# Editing a minibinder against a MerR family regulator

The target is a MerR family transcriptional regulator from Pseudomonadota, possibly a single domain of the full protein.

Target sequence: MVQSQDLNFTISKLAAHCGVGVETVRFYQRNELLEIPQAQQGATRRYGQAHVERLQFIKKAQLAGFTLREIKQLIALDSTEERSQVLALAQERLQDIERKIIDLHDARDALSQLVNACQTGHAGPCPIIESFETSSSKNKVV

The site is mostly helical. One stretch of the target presents Val20, Glu23, Thr24, Arg26, Phe27, Arg30 and Asn31, and another supplies Lys59, Gln62, Leu63, Thr67, Leu68 and Arg69, so hydrophobic side chains lie among polar and charged ones. The binder has 67 residues and meets this surface mainly through helices 2 and 3.

Starting binder sequence: SLIEFLRELKEKYRDNEDVVWALEFGIDAIKEGEPPEKFLNFFRYMAKNFDPVYADVIAEVEEYLRQ

Folding the sequences together gives this model.
């Protein structure tokens, strides 16, 4: 384990380190996604490795498509086994999204080839493009 | 006022608790004297990472500010 006690960030340094604005950190704190550390009277609040890890978790869950409400619910289930299951599901959802992006790129590339064929002098399969627009017409043609 | 307009948006988006919480946070920030640009940037982050509905909210605030 890295010595997390060595990190001693102000809120501005925490936000910069995690690639978010300070207002985003404060919003997460207002919604109880990130704890507010105790501070001595008059002292600036200080943040450590645990705050960095929580912010990184929130960012990764957002990128995987979880809503803020879902993320708050997941964090409220403060259990090592439950937290591990949530991370695994989030990672699997991310992989699913990446596969869908690849599939969409493949579909785009296939359609682009048909468009090029229509544009470059060989009359392309315009009926194929039309059949993508209507399933009833596709059935009648076939 | 901007605060009153944001309260109207809270009612408009009342069925989306995440948007309501974000609007309440924005109202608090404006009351504390933060410039509206920070509120709009916060919502841009939310639109990118949470839900495109925040882009709709940004558009409404920007239209209000042009008047």
């Amino acid at each position: 384990m890295v010595q997390s006690q060595d990190l001693n960030f102000t809120i501005s340094k925490l936000a910069a380190h995690c690639g978010v604005g300070v207002e985003t950190v404060r919003f997460y704190q207002r919604n109880e996604l990130l704890e507010i550390p105790q501070a001595q009277q008059g002292a600036t609040r200080r943040y450590g490795q645990a705050h960095v890890e929580r912010l990184q978790f929130i960012k990764k869950a957002q990128l995987a498509g979880f809503t803020l409400r879902e993320i708050k619910q997941l964090i409220a289930l403060d259990s090592t086994e439950e937290r591990s299951q949530v991370l695994a599901l989030a990672q699997e959802r991310l992989q699913d999204i990446e596969r869908k992006i690849i599939d969409l790129h493949d579909a785009r590339d296939a359609l682009s080839q048909l468009v090029n064929a229509c544009q470059t002098g060989h009359a392309g399969p315009c009926p194929i493009i039309e059949s993508f627009e209507t399933s009833s017409s596709k059935n009648k043609v076939v | 006022s901007l605060i009153e307009f944001l309260r109207e948006l809270k009612e408009k988006y009342r069925d989306n608790e995440d948007v309501v919480w974000a609007l309440e946070f924005g109202i608090d920030a404006i009351k504390e004297g933060e410039p509206p640009e920070k509120f709009l940037n916060f919502f841009r982050y939310m639109a990118k990472n949470f839900d495109p509905v925040y882009a709709d909210v940004i558009a409404e605030v920007e239209e209000y500010l042009r008047q």

All structures here are modelled, and every effect on binding is a computed judgement of the interface, not a measurement. Each candidate is made from the best design so far, the incumbent, and compared with it.

## 1. N49L

What happens when leucine replaces the binder's Asn49 in helix 3?

Result: Predicted binding is improved, and N49L is carried forward. Both side chains only graze the target's Leu63. A nonpolar residue may suit that neighbourhood better than an amide, but the contacts show no clear cause.

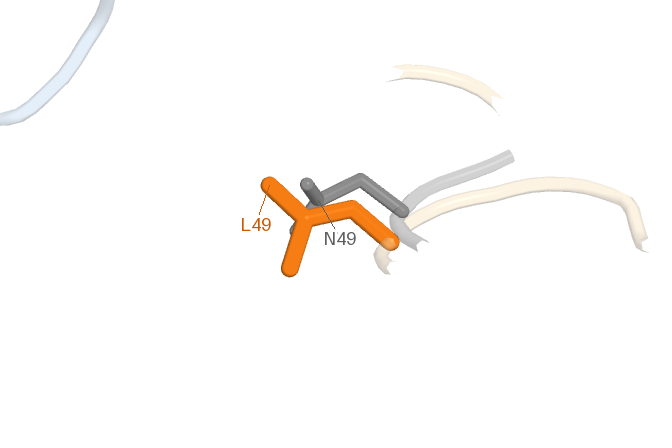
N49L, with the old binder laid onto the new pose, shows the old side chain in gray and the new in orange, while target residues, blue in close-ups, are here too distant to draw. The close-ups each come from a single predicted structure, whose polar contacts are dashed; the text counts only contacts that most of the models share.

## 2. A22G

How does the binder respond to glycine in place of Ala22 in helix 2?

Result: Predicted affinity decreases sharply, and the incumbent stays. Ala22 rests against the target's Phe27, whereas the glycine candidate cannot be placed reliably. Losing the methyl group may cost both that contact and some helix stability in this design.

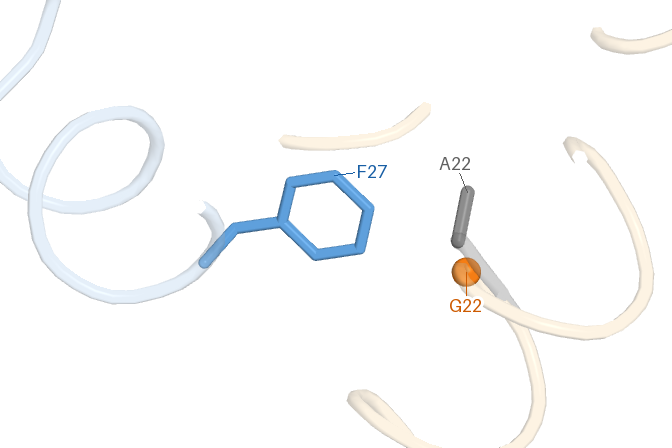
A22G is shown with the target's Phe27.

## 3. A22D/K38H

What follows from aspartate at binder position 22 and histidine at position 38 in helix 3?

Result: Predicted binding is greatly reduced, so neither edit is kept. In the incumbent, Ala22 meets the target's Phe27 and Lys38 forms a salt bridge with its Glu23. The candidate has no dependable binding pose. A carboxylate against an aromatic face is plausibly costly, but either edit could be responsible.

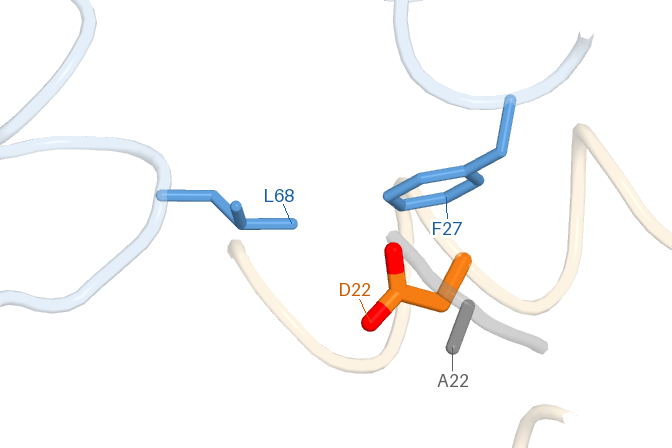
A22D appears beside the target's Phe27 and Leu68.

## 4. W21I

What does exchanging the binder's Trp21 in helix 2 for isoleucine do?

Result: The edit brings a large decrease in predicted affinity and is dropped. Trp21 spans the target's Phe27, Asn31, Leu68 and Arg69, linking both stretches of the site. With isoleucine, the binder's placement becomes uncertain, probably because a short, branched side chain cannot cover the same area as the indole ring.

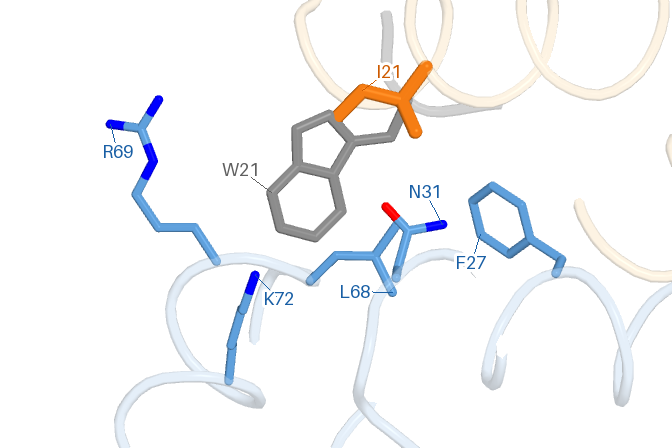
W21I is drawn among the target's Phe27, Asn31, Leu68, Arg69 and Lys72.

## 5. D28P

How does proline fare in place of the binder's Asp28 in helix 2?

Result: Predicted binding is strongly reduced, leaving the incumbent in place. Asp28 makes a salt bridge with the target's Arg30, while the candidate yields no trustworthy complex. Proline lacks both the charge and the backbone hydrogen that a helix uses for hydrogen bonding, and either loss could matter.

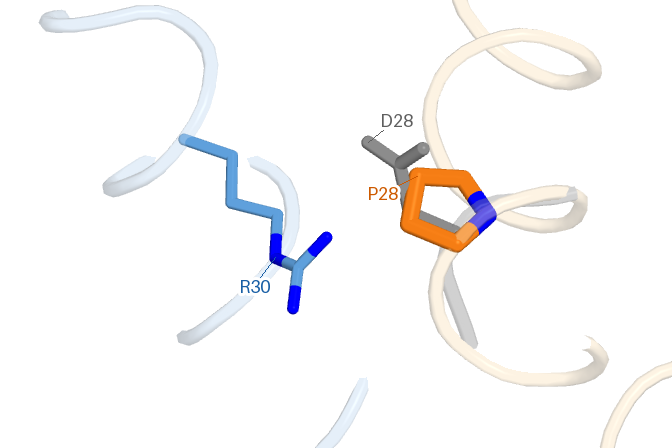
D28P is shown near the target's Arg30, with the candidate laid onto the earlier design's pose.

## 6. Y45D

What if the binder's Tyr45 in helix 3 becomes aspartate?

Result: Predicted affinity increases, and Y45D joins N49L in the incumbent. Tyrosine lies against the target's Val20, while aspartate sits just within reach of its Gly21 and Thr24. A small polar group may fit better near the backbone and threonine hydroxyl there, although such light contacts leave the explanation tentative.

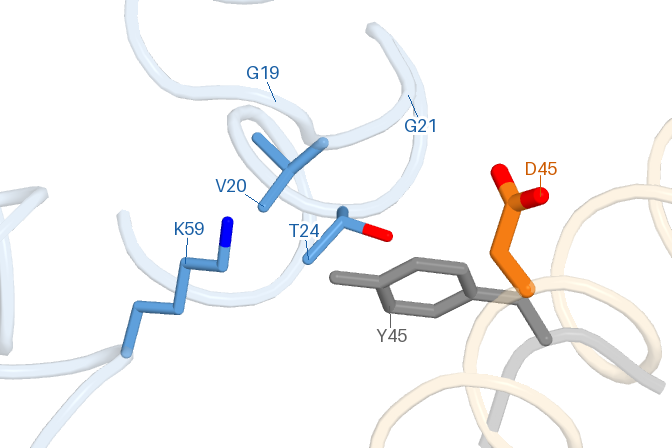
Y45D appears with the target's Gly19, Val20, Gly21, Thr24 and Lys59.

## 7. E32R

What comes of reversing the charge of the binder's Glu32 in helix 2?

Result: Predicted binding is essentially unchanged, and the edit is not adopted. Neither glutamate nor arginine touches the target consistently. Elsewhere, the binder's Glu34 comes near the target's like-charged Glu23, with no evident net penalty.

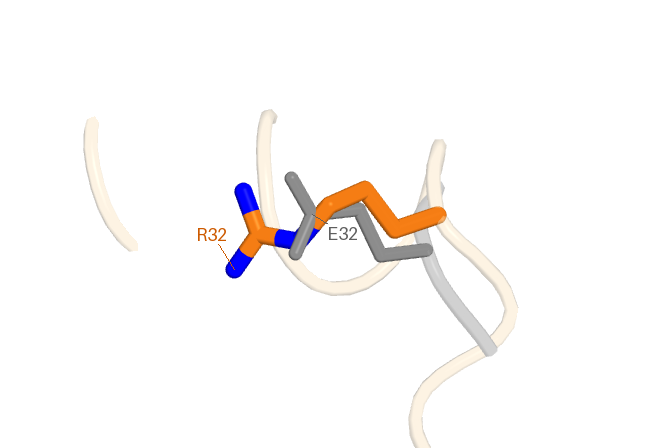
E32R is shown with no target residue near enough to draw.

## 8. E24D/K48R

How do two charge-preserving edits, at the binder's Glu24 in helix 2 and Lys48 in helix 3, play out?

Result: Together they improve predicted binding, and both enter the incumbent. Position 24 brushes the target's Arg30 before and after. Arg48 just reaches the target's Gly19, where lysine has no consistent contact. These marginal contacts do not explain the gain, and neither edit can be credited alone.

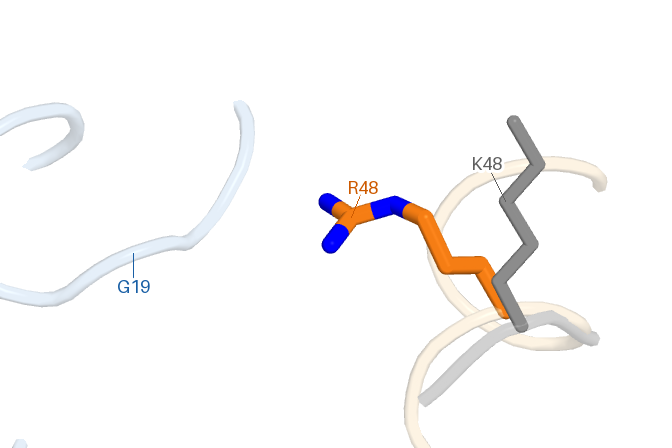
K48R is drawn with the target's Gly19.

## 9. A22G/I58T

What happens when glycine at binder position 22 is paired with threonine at position 58 in helix 4?

Result: Predicted affinity holds about level, so the incumbent stays. Gly22 retains only a trace of alanine's contact with the target's Phe27, position 58 makes no consistent target contact either way, and the binder's Lys38 gains packing against the target's Glu23.

The contrast with candidate 2 shows that the methyl group is not always essential. The edits adopted since then may cushion its loss, or I58T may compensate.

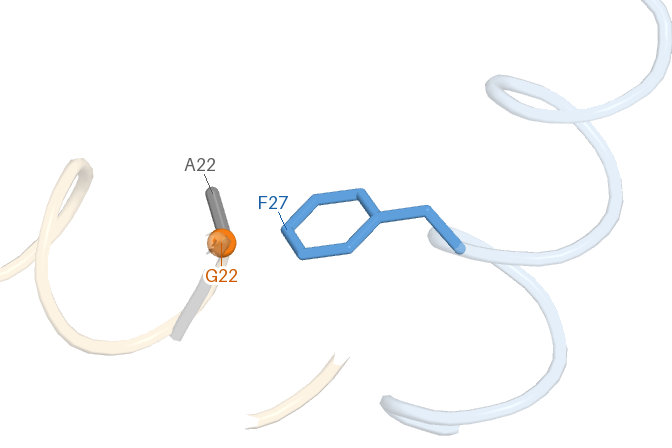
A22G is seen next to the target's Phe27.

## 10. E17R

How does arginine compare with the binder's Glu17 in helix 2?

Result: Predicted binding is much reduced, and Glu17 is retained. Glutamate packs against the target's Arg69 and forms a salt bridge with it. Arginine still touches Arg69 but puts two positive charges together, a likely source of repulsion. Other contacts shift too: the binder's Asp18, Leu49 and Phe50 lose the target's Thr67, Val20 and Lys59 respectively, while its Asp45 and Phe50 gain packing with the target's Thr24 and Leu68.

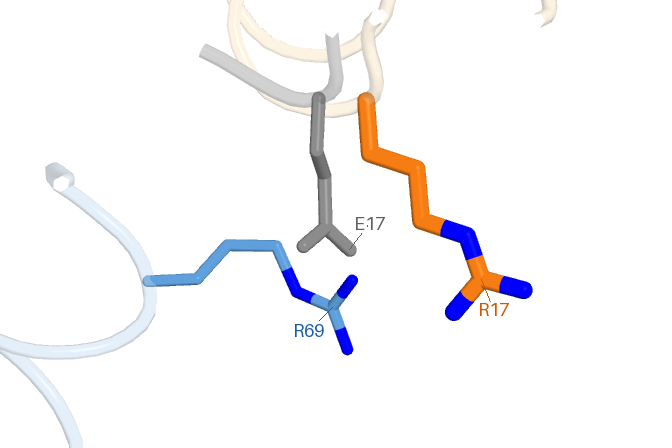
E17R is shown with the target's Arg69.

## 11. F25P

What is the effect of proline at the binder's Phe25 in helix 2?

Result: A steep decrease in predicted affinity rules this candidate out. Phe25 covers the target's Arg26, Phe27 and Arg30. Proline keeps the latter two but loses Arg26, and the binder's Met46 picks up the target's Thr24. Reduced coverage and strain in the helix probably both contribute.

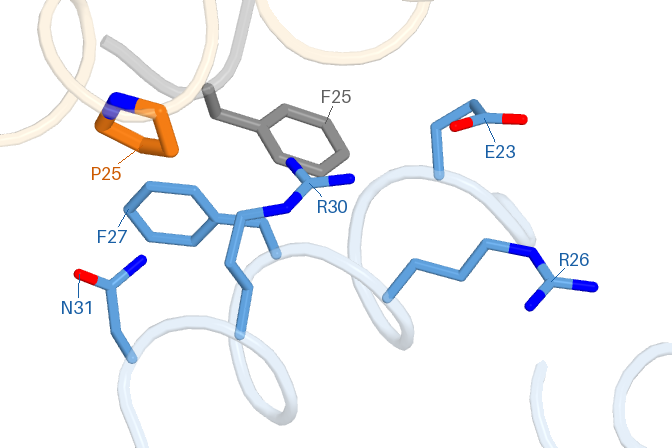
F25P appears among the target's Glu23, Arg26, Phe27, Arg30 and Asn31.

## 12. D18S

What if serine takes the place of the binder's Asp18 in helix 2?

Result: Predicted binding is reduced, and the edit is set aside. Asp18 sits against the target's Thr67 and Leu68 and hydrogen bonds to the Leu68 backbone. Serine keeps only the packing with Leu68, suggesting that its short hydroxyl side chain cannot stand in for the carboxylate.

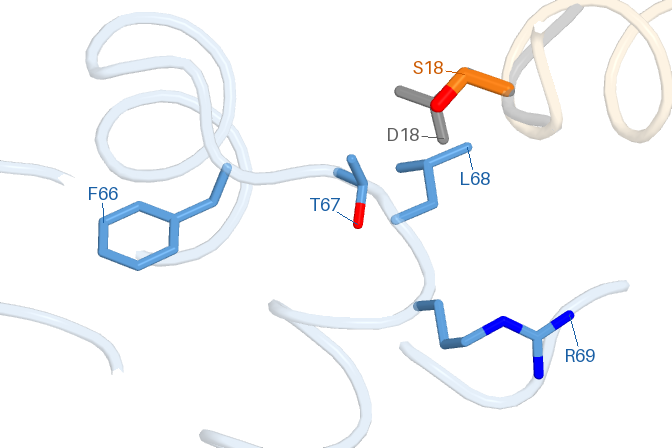
D18S is drawn with the target's Phe66, Thr67, Leu68 and Arg69.

## 13. D24Q

How does neutral glutamine perform in place of the binder's Asp24?

Result: There is no appreciable change in predicted affinity, and Asp24 stays. Aspartate skims the target's Arg30, while glutamine has no lasting contact. A negative charge seems dispensable at this edge of the interface.

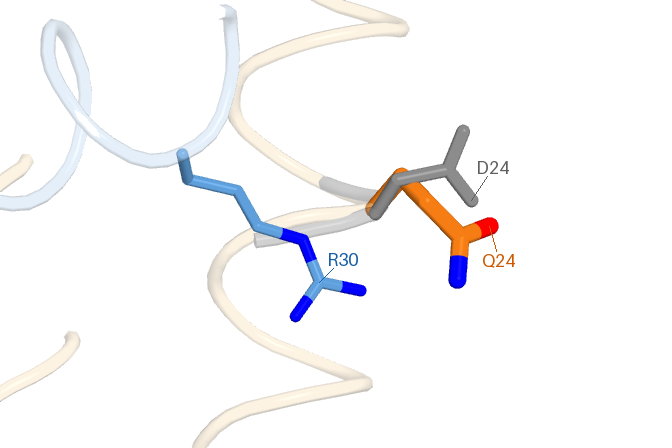
D24Q appears with the target's Arg30.

## 14. L49V/F50V

What do valines at the binder's Leu49 and Phe50 in helix 3 do?

Result: The pair leaves predicted binding about unchanged and is not carried forward. Val49 keeps leucine's contact with the target's Val20 and adds its Lys59. Phe50 reaches the target's Lys59, Gln62 and Leu63, of which Val50 holds only Gln62. The binder's Met46 gains the target's Phe27, while its Glu17 stops packing against the target's Arg69. Gains and losses may roughly cancel.

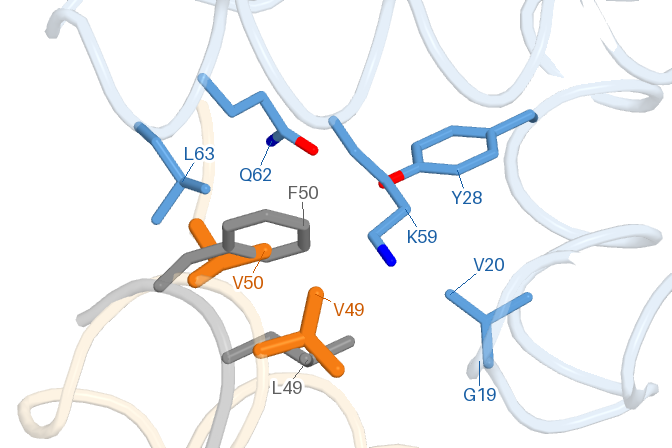
L49V/F50V is shown with the target's Gly19, Val20, Tyr28, Lys59, Gln62 and Leu63.

## 15. E17G/D28A

What follows when the binder's Glu17 becomes glycine and its Asp28 becomes alanine?

Result: Predicted affinity decreases, so the incumbent keeps both acids. The salt bridges to the target's Arg69 and Arg30 disappear, with Gly17 making no regular contact and Ala28 scarcely reaching Arg30. Lost charge pairing is the likely cause, though the share of each edit is unknown.

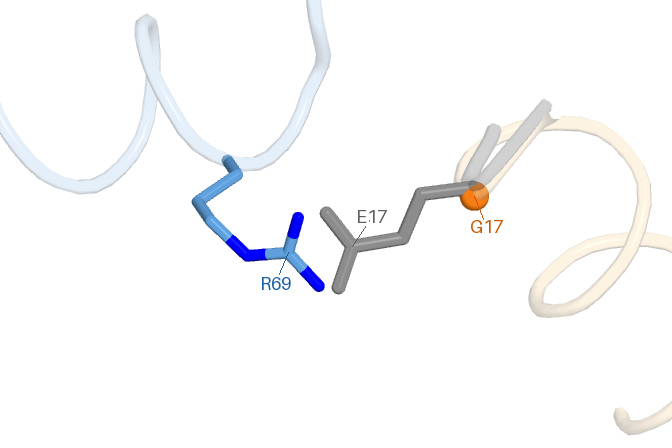
E17G is drawn beside the target's Arg69.

## 16. F25I

How does isoleucine fare at the binder's Phe25?

Result: Predicted binding is reduced, and the incumbent stands. Of the target residues under the phenyl ring, isoleucine retains Phe27 but loses Arg26 and Arg30. The binder's Glu17 gains packing and a hydrogen bond with the target's Thr67, and its Lys38 meets the target's Glu23. These apparently cannot replace a broad ring lying along the arginines.

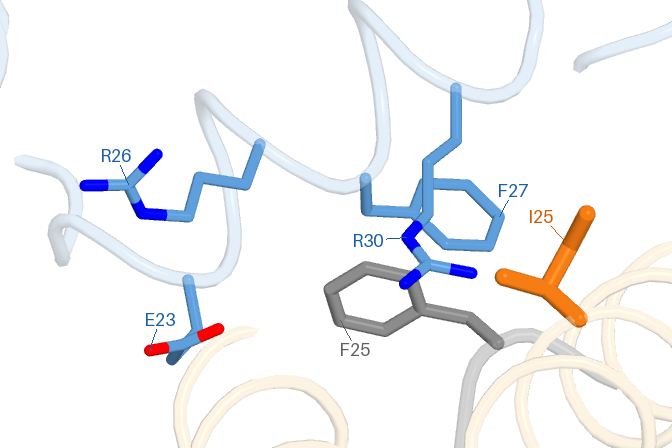
F25I appears with the target's Glu23, Arg26, Phe27 and Arg30.

## 17. D18E/W21Y

What comes of glutamate at the binder's Asp18 together with tyrosine at its Trp21?

Result: Predicted affinity decreases greatly, and both edits are discarded. Glu18 preserves aspartate's contacts, including the hydrogen bond to the target's Leu68 backbone. Tyr21 holds the target's Leu68 but loses its Phe27, Asn31 and Arg69. The binder's Glu17 and Leu49 also lose packing with the target's Arg69 and Val20 respectively. The pattern points toward the smaller ring, although the paired edits cannot be separated.

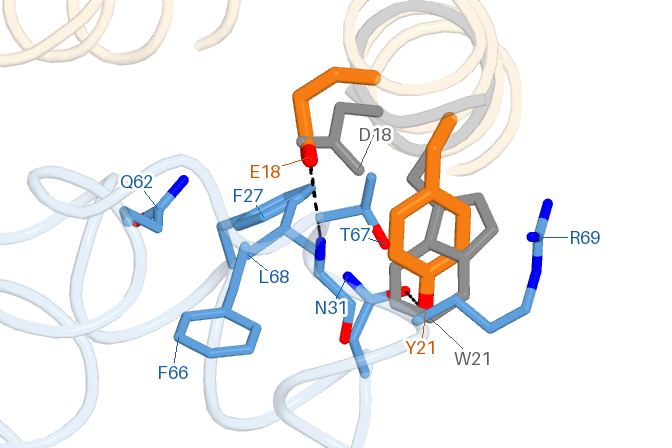
D18E/W21Y is shown with the target's Phe27, Asn31, Gln62, Phe66, Thr67, Leu68 and Arg69.

## 18. A22L

What does leucine do in place of the binder's Ala22?

Result: Predicted binding is reduced by a wide margin, so Ala22 remains. Leucine still contacts the target's Phe27, but the surroundings rearrange. The binder's Asp18 loses the target's Thr67 and the hydrogen bond to its Leu68 backbone, forming a salt bridge with its Arg69 instead, and the binder's Glu17 no longer packs against that arginine.

New contacts include a hydrogen bond from the binder's Trp21 to the target's Asn31. Even so, the added bulk seems to push helix 2 into a poorer fit.

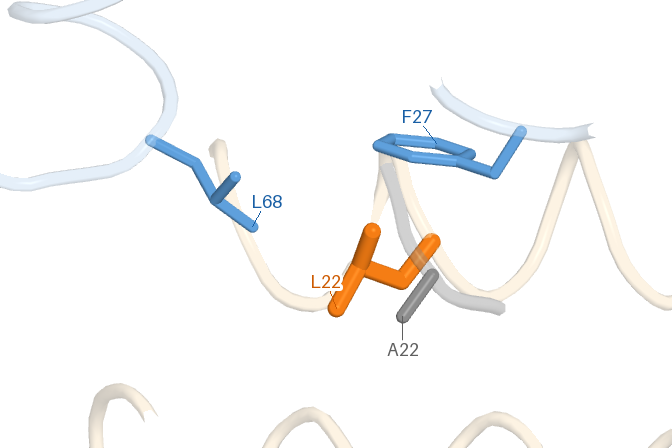
A22L is drawn with the target's Phe27 and Leu68.

## 19. F25L

How does leucine compare with the binder's Phe25?

Result: Predicted affinity decreases, and the edit is not kept. Like isoleucine, leucine holds the target's Phe27 without its Arg26 or Arg30, and the binder's Glu17 and Lys38 gain the same contacts as in candidate 16. The binder's Leu49 also loses the target's Val20. Hydrophobicity alone appears insufficient at position 25.

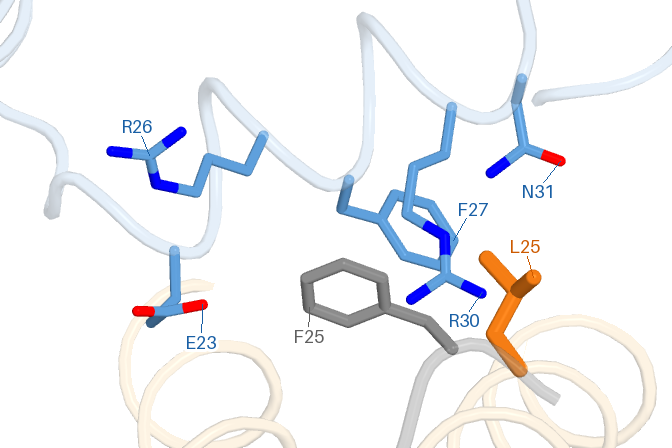
F25L appears among the target's Glu23, Arg26, Phe27, Arg30 and Asn31.

## The overall best design

Candidate 8 is the best design, carrying E24D/Y45D/K48R/N49L.

Final binder sequence: SLIEFLRELKEKYRDNEDVVWALDFGIDAIKEGEPPEKFLNFFRDMARLFDPVYADVIAEVEEYLRQ

Its predicted binding is greatly improved over the start, and its interface is modelled with confidence. In this complex, the binder's Asp45 hydrogen bonds to the target's Thr24 and Gly21 backbone, and its Leu49 rests on the target's Val20. These contacts may help explain why those two edits are favored.

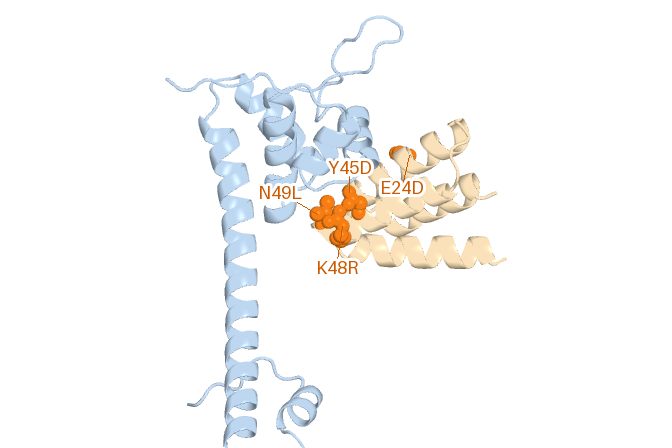
The whole final complex is shown with the target in pale blue, the binder in pale orange and the side chains that differ from the start as orange spheres.

## What this target wants from a binder

The predictions favor a helix 2 with broad aromatic side chains around the target's Phe27. The binder's Trp21 bridges to the target's Leu68 and Arg69, and its Phe25 extends to the target's Arg26 and Arg30. Between them, binder position 22 is best kept small: alanine suits it, while glycine is tolerated in only one of the two settings tried.

Acids are favored around this core. The binder's Glu17 and Asp28 pair with the target's Arg69 and Arg30, and its Asp18 hydrogen bonds to the target's Leu68 backbone.

On binder helix 3, the predictions prefer aspartate to tyrosine at position 45 and leucine to asparagine at 49, while accepting valines at 49 and 50 together. The binder's Phe42 contacts the target's Glu23, Thr24 and Phe27, but no candidate tests its importance. Binder positions 24 and 32 appear permissive.

For predicted affinity, the things to avoid are proline within helix 2, positive charge at 17, serine at 18, smaller side chains at 21 or 25, and bulk or probably charge at 22.